The target is UPF0237 protein HMPREF1862_00231 from Varibaculum.

Target sequence: MKKPGSRNREIAGKERKLKHVKAIMTVTGIDHTGIIAAVSQALAQNQVNITNVSQTLMDEYFTMIMQLEFDENQIGLAQVQVAMAPVEEAERLVIKVQAEELFNAMHKL

Starting antibody Fv, numbered sequentially along each chain: VH: EVKLLESGPGLVAPSESLSITCTISGFSHTNFFISWIRQPPGKGLEWLGVIAATGAKYFNSLFKSRLSITRDNSKSQVFLEMDSLQTDDTAMYYCAKLYDGDPMDYWGQGTSVTVSS VL: EIVMTQSPKFMSTSIGDRVNITCKATQNILDYVTWYQQKPGQSPQALIFLASDRSTGVPARFTGSGSGTDFTLTINNVKSEDLADYFCLQSNDLPYTFGSGTKLEIK

A model of the two together, with the target as the first chain:
Amino acid sequence: MKKPGSRNREIAGKERKLKHVKAIMTVTGIDHTGIIAAVSQALAQNQVNITNVSQTLMDEYFTMIMQLEFDENQIGLAQVQVAMAPVEEAERLVIKVQAEELFNAMHKL
Amino acid sequence: EVKLLESGPGLVAPSESLSITCTISGFSHTNFFISWIRQPPGKGLEWLGVIAATGAKYFNSLFKSRLSITRDNSKSQVFLEMDSLQTDDTAMYYCAKLYDGDPMDYWGQGTSVTVSS
Amino acid sequence: EIVMTQSPKFMSTSIGDRVNITCKATQNILDYVTWYQQKPGQSPQALIFLASDRSTGVPARFTGSGSGTDFTLTINNVKSEDLADYFCLQSNDLPYTFGSGTKLEIK
Repeated sequence: MKKPGSRNREIAGKERKLKHVKAIMTVTGIDHTGIIAAVSQALAQNQVNITNVSQTLMDEYFTMIMQLEFDENQIGLAQVQVAMAPVEEAERLVIKVQAEELFNAMHKL
Repeated sequence: EVKLLESGPGLVAPSESLSITCTISGFSHTNFFISWIRQPPGKGLEWLGVIAATGAKYFNSLFKSRLSITRDNSKSQVFLEMDSLQTDDTAMYYCAKLYDGDPMDYWGQGTSVTVSS
Repeated sequence: EIVMTQSPKFMSTSIGDRVNITCKATQNILDYVTWYQQKPGQSPQALIFLASDRSTGVPARFTGSGSGTDFTLTINNVKSEDLADYFCLQSNDLPYTFGSGTKLEIK
């Protein structure tokens, strides 16, 4: 939810309140040492907070779901997606980040 | 005053490489993302990719195999390189800045690139 | 990738008219839509962020509405300086994708 903001920004010509975006990130790939560390480091470097983690191995397949929270006035959803691209390449992963509101609409009811 | 300015070769022969420089000035900080966009004559806009302040990159899959984006923060410059140009790569090329999570709010004036023999 | 279907492609209108330009996304993108104006010979300039938030200096006669998949840019009381191409952009998911554009002509 957005509230009217008072930050000195050049966006839209309006004051824009801080917006804390909740997102769901899914991580899949072939398991190896260092996946969680690499993912968590990239998120922390971009001021993205991890509020919950669920991780499972199915044979050699790594799967992880994370709940994220970040300030949209500092970094946007698509920019978080860009920030994860080096981790995808280096760790041979598939990483998908979606707004939590959108994820919930797909899976509830 | 915030400014982005593209500088490119103008004319490129088919099968050759393109290199464009985006020079950024007037910002009070350097923590910004730069996107590249092109517009073929009389056509719409095509988003090419983006580079973060940290150097993290994302490329449009259509161009990924021949596209490179790099930056030099000491010079406030971002570079677009594209290999194996063909005539359908003729376009106006723009750099644009993402600010505080919002999409492309500052655009350069663009630089025209023609691919012709 | 998310496809933005923009309509109409071309519109001819008179000064003082009301114009609606629409974009439809192939999936729910909440309010992550930006509208751009590109006057002849110029680079695009942002009009509306986040579906409805006007950019600095944009006249109030430009309004944006919609959420989810259906978005509208409305120009009230069209003026001669509104002759331009208009584009929507979705920024919900990478790659960013633009609508195909709307050319607005003034009679």

Every structure and binding outcome here is a prediction drawn from a modeled interface, not a measurement.

## Heavy-chain 103

Does heavy-chain Pro103Glu bind the target more tightly or more loosely than the starting design? More tightly, by prediction, and it becomes the incumbent.

Neither proline nor glutamate holds a steady target contact at this CDR-H3 position. The antibody shifts on the target, bringing heavy-chain Asp102 near the like charge of target Glu72, so the contacts offer no simple explanation. Removing proline's rigid ring may let the loop settle differently.

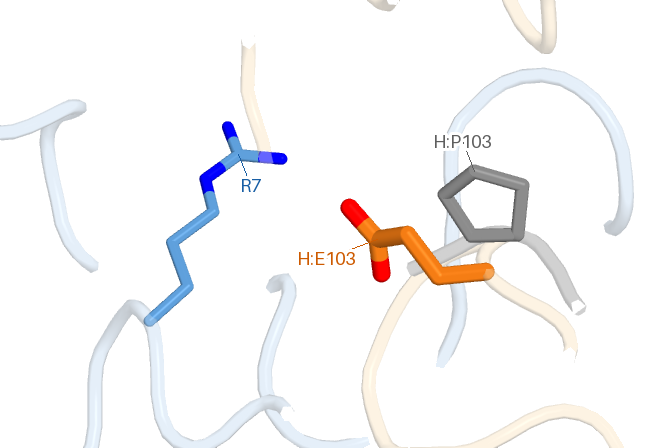
Heavy-chain Pro103Glu, with the old side chain gray, the new one orange and target Arg7 blue. These views use one predicted model apiece and draw its polar contacts as dashes; the text goes by what most predictions agree on, which may be fewer bonds.

## Heavy-chain 102 and light-chain 30

Is the variant with heavy-chain Asp102Asn and light-chain Leu30Gly a weaker or stronger partner? Far weaker, the prediction says, and the incumbent stays.

In the incumbent, heavy-chain Asp102 rests against target Gly76 and Ala78 and hydrogen-bonds to the backbone of Leu77, Ala78 and Gln79. Light-chain Leu30, in CDR-L1, lies against target Glu101 and Leu102. With the charge gone from one site and the side chain from the other, the antibody cannot be placed reliably. This pair alone cannot tell us which swap is responsible.

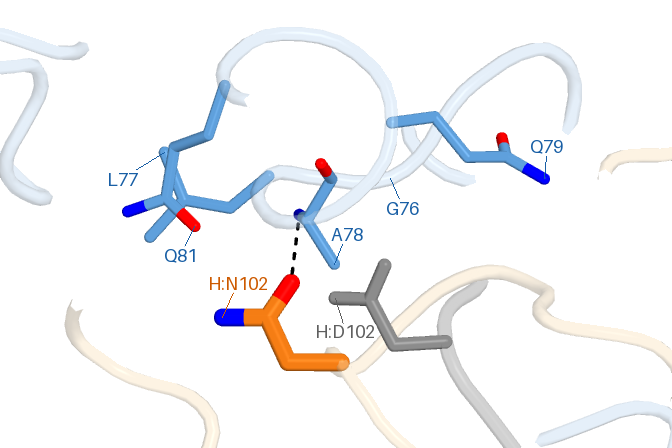
Heavy-chain Asp102Asn with target Gly76, Leu77, Ala78, Gln79 and Gln81.

## Light-chain 30

Should we expect light-chain Leu30Ala to keep, gain or lose binding? It is predicted to lose a great deal, and is set aside.

Again no dependable binding position emerges, this time from a single swap. Alanine's methyl group probably cannot reach target Glu101 and Leu102 as leucine does. Losing that packing could also account for the glycine variant.

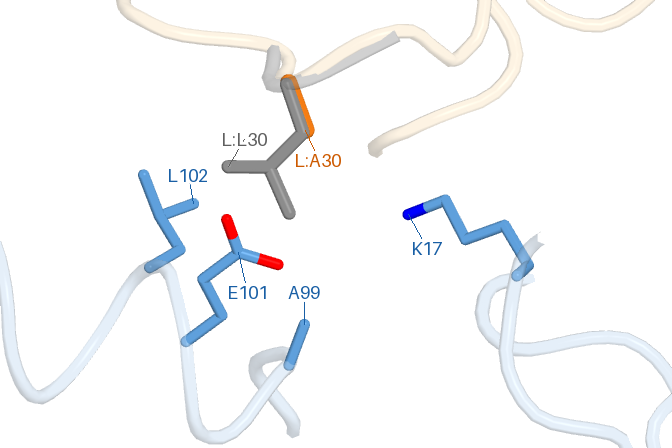
Light-chain Leu30Ala laid onto the earlier design's pose, with target Lys17, Ala99, Glu101 and Leu102.

## Heavy-chain 99 and 100

Is heavy-chain Tyr99Met/Asp100Asn likely to hurt the interaction? No, it is predicted to help, and both CDR-H3 swaps join the incumbent.

Before, the tyrosine hydrogen-bonds to target Arg9, while the aspartate forms a salt bridge with it and touches target Asn73. In the shifted complex, methionine lies against Arg9 and its backbone bonds to target Gln79. Asparagine nestles against target Asn73 and Gln74, hydrogen-bonds to the Asn73 backbone, and pairs backbone to backbone with target Gly76.

Heavy-chain Glu103 takes over the Arg9 salt bridge, and heavy-chain Asp102 no longer crowds target Glu72. Shedding a charge may suit this acidic loop, though neither swap is tested alone.

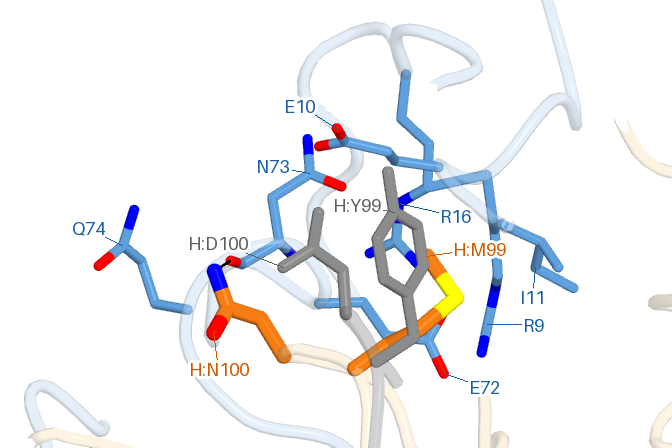
Heavy-chain Tyr99Met/Asp100Asn with target residues including Arg9, Glu72, Asn73 and Gln74.

## Heavy-chain 98

Does heavy-chain Leu98Glu hold the target more tightly or more loosely than the incumbent? More tightly in the model, so it is carried forward.

Leucine at this CDR-H3 position simply leans on target Gln79, whereas glutamate hydrogen-bonds to it. A glutamine amide has hydrogens to donate and a carboxylate readily accepts them. That match plausibly explains the gain, which comes even though heavy-chain Glu103 loses its packing and salt bridge with target Arg9.

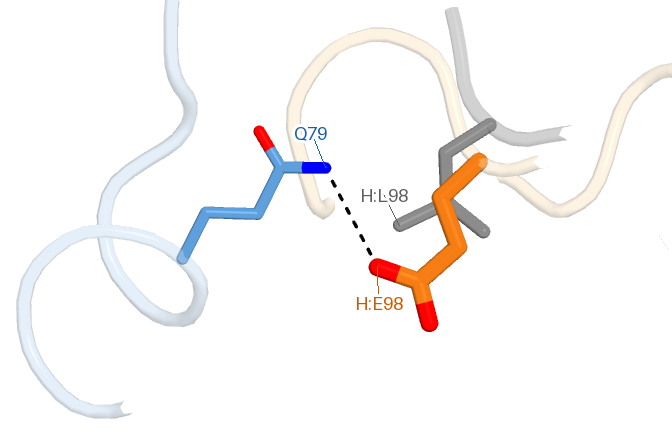
Heavy-chain Leu98Glu with target Gln79.

## Heavy-chain 29, light-chain 32 and 52

Does heavy-chain His29Leu with light-chain Tyr32Lys/Ser52Asp make a weaker or stronger partner? Stronger, it appears from the model, and this becomes the incumbent.

Light-chain Tyr32, in CDR-L1, hydrogen-bonds to target Glu72 and lies against it and Leu77. Lysine trades those contacts for a salt bridge with Glu72. The other swaps, in CDR-H1 and CDR-L2, have no lasting target contact before or after.

The antibody shifts, and its losses include the salt bridge from light-chain Asp93 to target Lys96. The new charge pair is the most visible explanation for the gain, but the credit belongs to the swaps together.

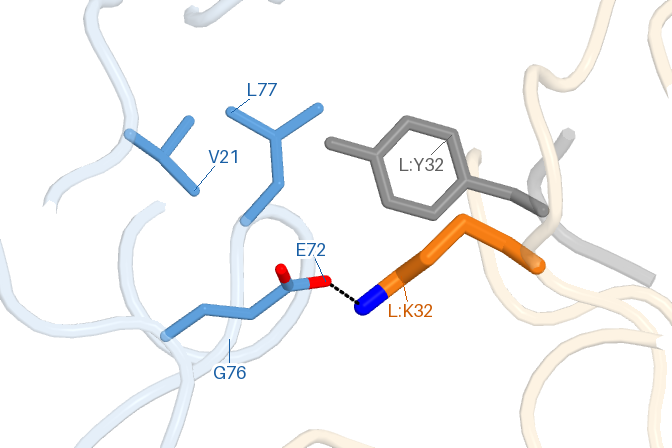
Light-chain Tyr32Lys with target Val21, Glu72, Gly76 and Leu77.

## Light-chain 33 and 55

Will light-chain Val33Leu/Ser55Ala keep, gain or lose binding? It is expected to keep it, and the incumbent stands.

Light-chain position 33 engages the target with neither side chain. In CDR-L2, alanine just grazes target Lys14, where serine has no steady contact. The antibody shifts, but these modest swaps seem to add little.

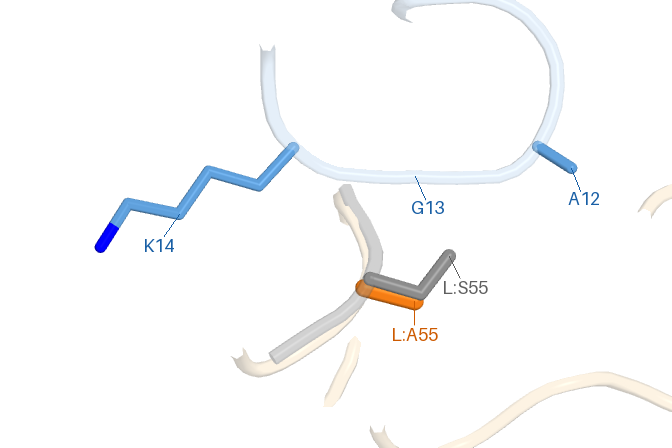
Light-chain Ser55Ala, the old binder laid onto the new pose, with target Ala12, Gly13 and Lys14.

## Heavy-chain 58 and 98

Would heavy-chain Tyr58Phe/Glu98Leu hurt the interaction? Yes, it is predicted to, and neither swap is kept.

Either aromatic ring in CDR-H2 rests on target Val82. Leucine, however, turns the hydrogen bond with target Gln79 back into plain packing, and heavy-chain Asp102 stops leaning on that glutamine. Heavy-chain Asn100 regains bonds to the target backbone, evidently without compensating. Given the earlier single swap, losing glutamate is the likelier cause.

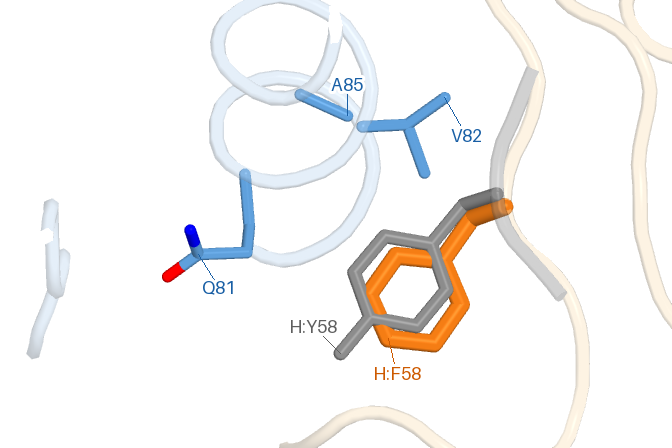
Heavy-chain Tyr58Phe with target Gln81, Val82 and Ala85.

## Heavy-chain 102

Does heavy-chain Asp102Gly bind more tightly or more loosely? Neither; it is predicted to bind about as well, and is not adopted.

Aspartate fits against target Gly76, Ala78 and Gln79 and hydrogen-bonds to the backbone of Leu77 and Gln79. Glycine only brushes Gln79, while the antibody shifts and heavy-chain Asn100 meets target Asn73. The contacts do not explain so small an effect. Perhaps aspartate's bonds only just repay the cost of taking its charge out of water.

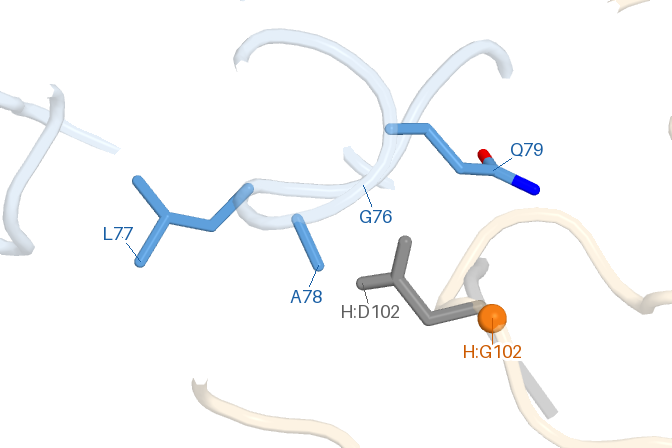
Heavy-chain Asp102Gly with target Gly76, Leu77, Ala78 and Gln79.

## Light-chain 92

Is light-chain Asn92Phe a weaker or stronger partner? Apparently neither, as modeled, so the incumbent remains.

In CDR-L3, asparagine skims target Leu77, Ala78 and Leu102. Phenylalanine settles against both leucines, and light-chain Asp93 recovers its salt bridge with target Lys96. A nonpolar ring suits such a patch, yet the added contact brings no clear benefit.

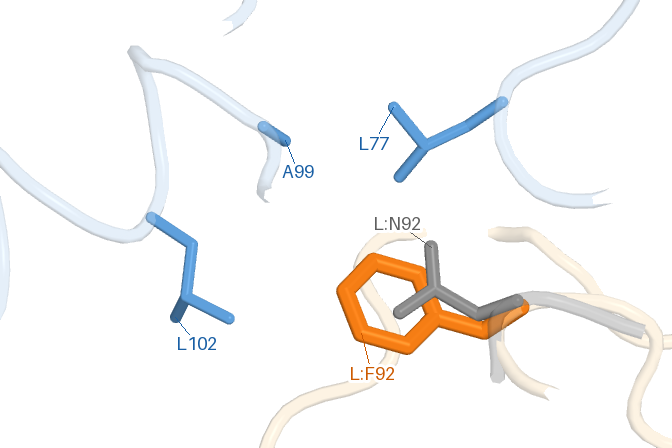
Light-chain Asn92Phe with target Leu77, Ala99 and Leu102.

## Light-chain 91

Would you expect light-chain Ser91His to keep, gain or lose binding? The prediction is that it keeps it, and serine stays.

Both side chains make only glancing contact from CDR-L3 with target Ala78. Light-chain Phe49 picks up target Ile11, while heavy-chain Asp102 loses its contact with target Ala78 and its bond to the Gln79 backbone. These changes may offset each other.

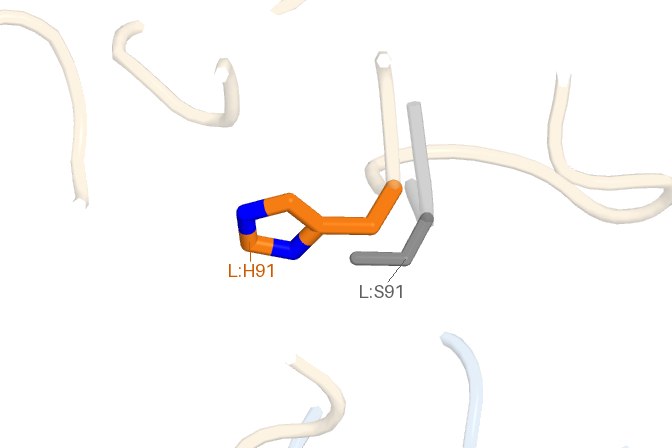
Light-chain Ser91His, with no target residue near enough to draw.

## Light-chain 30, 52 and 53

Is light-chain Leu30Phe/Asp52His/Asp53Gly likely to hurt the interaction? Yes, modeled binding weakens, and the incumbent holds.

Phenylalanine retains target Glu101 and Leu102 and adds Ala99, but light-chain Asn28 loses Leu102. In CDR-L2, position 52 remains out of steady contact, and position 53 trades a faint touch on target Ala12 for one on Ile11. Heavy-chain Met99 and Glu103 regain target Arg9. The ring may fit less well than leucine, or removing the negative charges may matter; we cannot separate these effects.

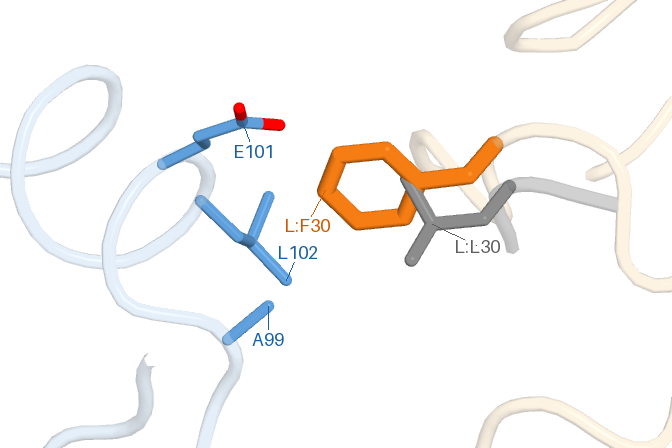
Light-chain Leu30Phe with target Ala99, Glu101 and Leu102.

## Heavy-chain 102 and light-chain 92

Does heavy-chain Asp102Gly with light-chain Asn92Phe tighten or loosen binding? Neither, by prediction, and the pair is left behind.

Glycine again gives up aspartate's bonds to the target backbone, and phenylalanine again covers target Leu77 and Leu102. Light-chain Asp93 regains target Lys96, but light-chain Leu30 and Leu94 lose target Glu101 and Ala78, respectively. Swaps that are neutral apart are here neutral together.

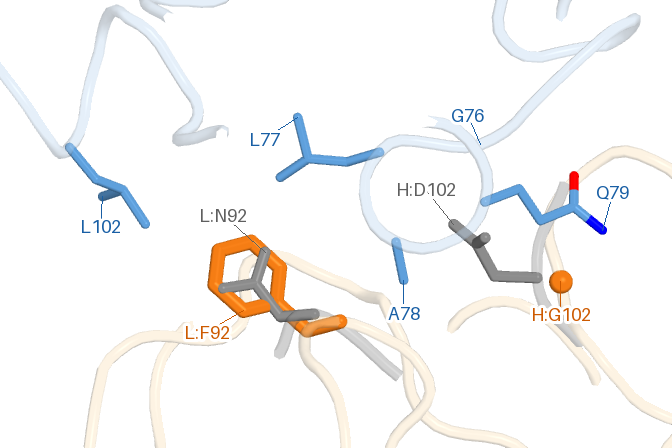
Heavy-chain Asp102Gly and light-chain Asn92Phe with target Gly76, Leu77, Ala78, Gln79 and Leu102.

## Heavy-chain 31

Should heavy-chain Asn31Lys keep, gain or lose binding? It is expected to keep it, leaving the incumbent unchanged.

Neither residue at this CDR-H1 site makes a lasting contact with the target. The new positive charge finds no partner there, which probably explains its lack of effect.

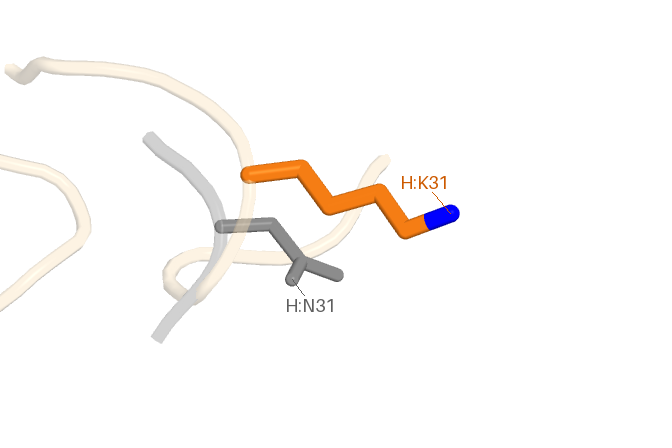
Heavy-chain Asn31Lys, with no target residue within drawing range.

## Heavy-chain 32, 58 and 102

Is heavy-chain Phe32Tyr/Tyr58Ser/Asp102Gly a weaker or stronger partner? Neither, as computed, so it is not taken up.

The new CDR-H1 tyrosine hydrogen-bonds to the backbone of target Pro4, where phenylalanine has no steady contact. Serine still touches target Val82, suggesting that a ring is optional there. Glycine sheds most of aspartate's contacts, and heavy-chain Gly101 loses its bond to target Gln79, while heavy-chain Asn100 bonds to the backbone of target Asn73 and Gly76. Gains and losses may cancel.

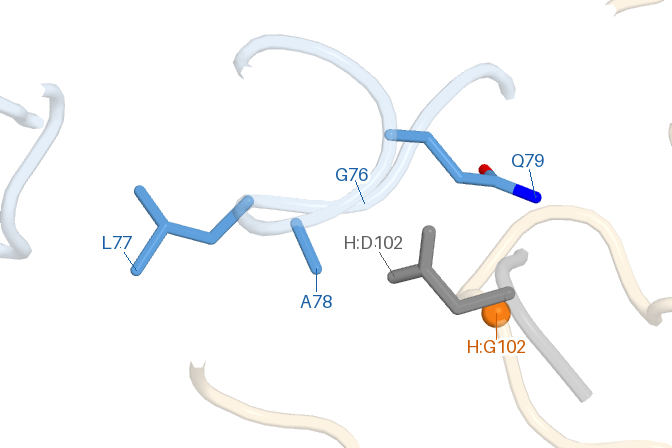
Heavy-chain Asp102Gly with target Gly76 through Gln79.

## Heavy-chain 98 and light-chain 32

Would heavy-chain Glu98Leu with light-chain Lys32Tyr hurt the interaction? Yes, the model says it would, and the incumbent is retained.

Both swaps restore starting residues, and the antibody shifts. Leucine touches target Gln79 without bonding to it. Tyrosine recovers its hydrogen bond to target Glu72 and its packing there and on Leu77, but forfeits the salt bridge. The result fits a preference for charged partners at these sites, although it does not isolate lysine's share.

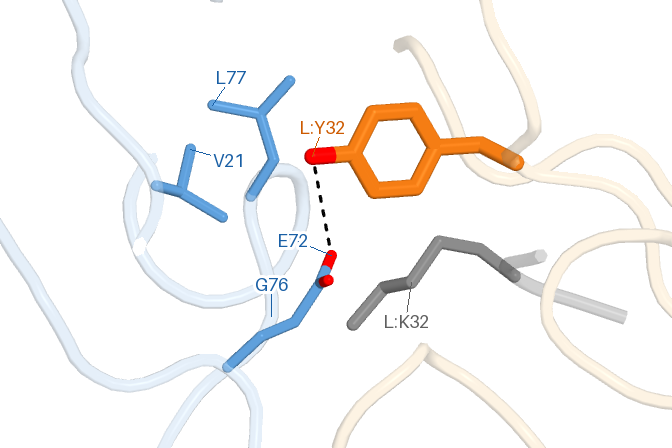
Light-chain Lys32Tyr with target Val21, Glu72, Gly76 and Leu77.

## Heavy-chain 31 and light-chain 92

Does heavy-chain Asn31Lys with light-chain Asn92Phe bind more tightly or more loosely? Neither; predicted binding is about level, and the incumbent stays.

Lysine still finds no target partner. Phenylalanine now rests only on target Leu102, and light-chain Leu94 loses target Ala78, so one nonpolar contact may simply replace another.

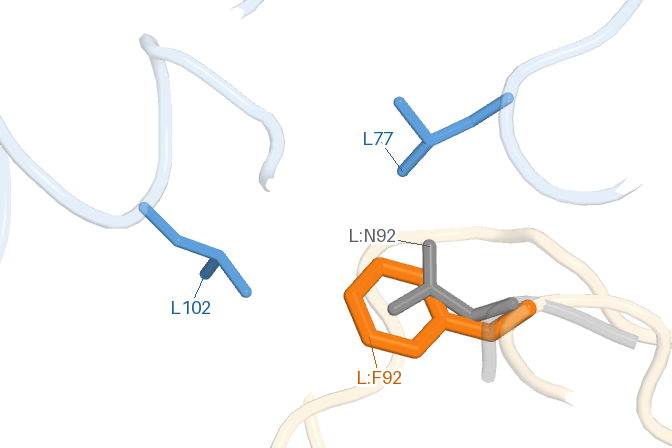
Light-chain Asn92Phe with target Leu77 and Leu102.

## What the target wants

The best design is the sixth variant, carrying heavy-chain His29Leu/Leu98Glu/Tyr99Met/Asp100Asn/Pro103Glu and light-chain Tyr32Lys/Ser52Asp. It is predicted to bind far better than the start, with a confidently modeled interface.

Its sequence: VH: EVKLLESGPGLVAPSESLSITCTISGFSLTNFFISWIRQPPGKGLEWLGVIAATGAKYFNSLFKSRLSITRDNSKSQVFLEMDSLQTDDTAMYYCAKEMNGDEMDYWGQGTSVTVSS VL: EIVMTQSPKFMSTSIGDRVNITCKATQNILDKVTWYQQKPGQSPQALIFLADDRSTGVPARFTGSGSGTDFTLTINNVKSEDLADYFCLQSNDLPYTFGSGTKLEIK

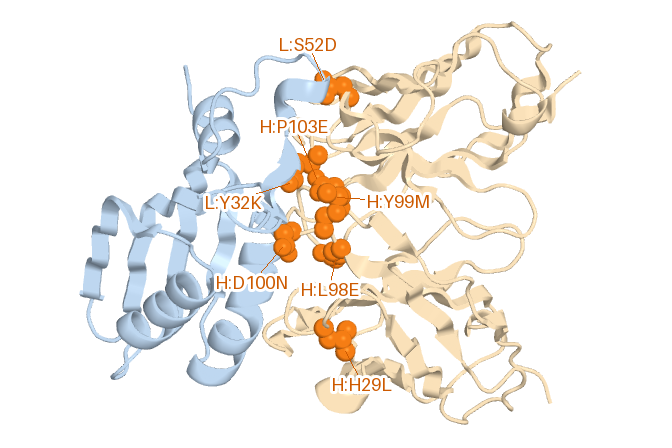
The final complex, with the target pale blue, the binder pale orange and side chains that differ from the start as orange spheres.

The predictions favor hydrogen-bonding partners around target Gln79: glutamate at heavy-chain 98, supported by the backbones of heavy-chain Met99 and Gly101. They favor glutamate over proline at heavy-chain 103, which ends up paired with target Arg7. Lysine at light-chain 32, facing target Glu72, and the heavy-chain Met99 and Asn100 pair also look favorable, though each arrives in a combination.

Nonpolar contacts surround this polar center. Heavy-chain Phe33, Val50 and Tyr58 meet target Val82, and light-chain Leu94 and Tyr96 cover target Ala78; of these, only Tyr58 is varied. Against target Glu101 and Leu102, the predictions favor leucine at light-chain 30.

Above all, they argue against shrinking that leucine, and also against returning heavy-chain 98 to leucine. They tolerate glycine at heavy-chain 102, and give no clear reward for extra bulk at light-chain 91 or 92, or for lysine at heavy-chain 31.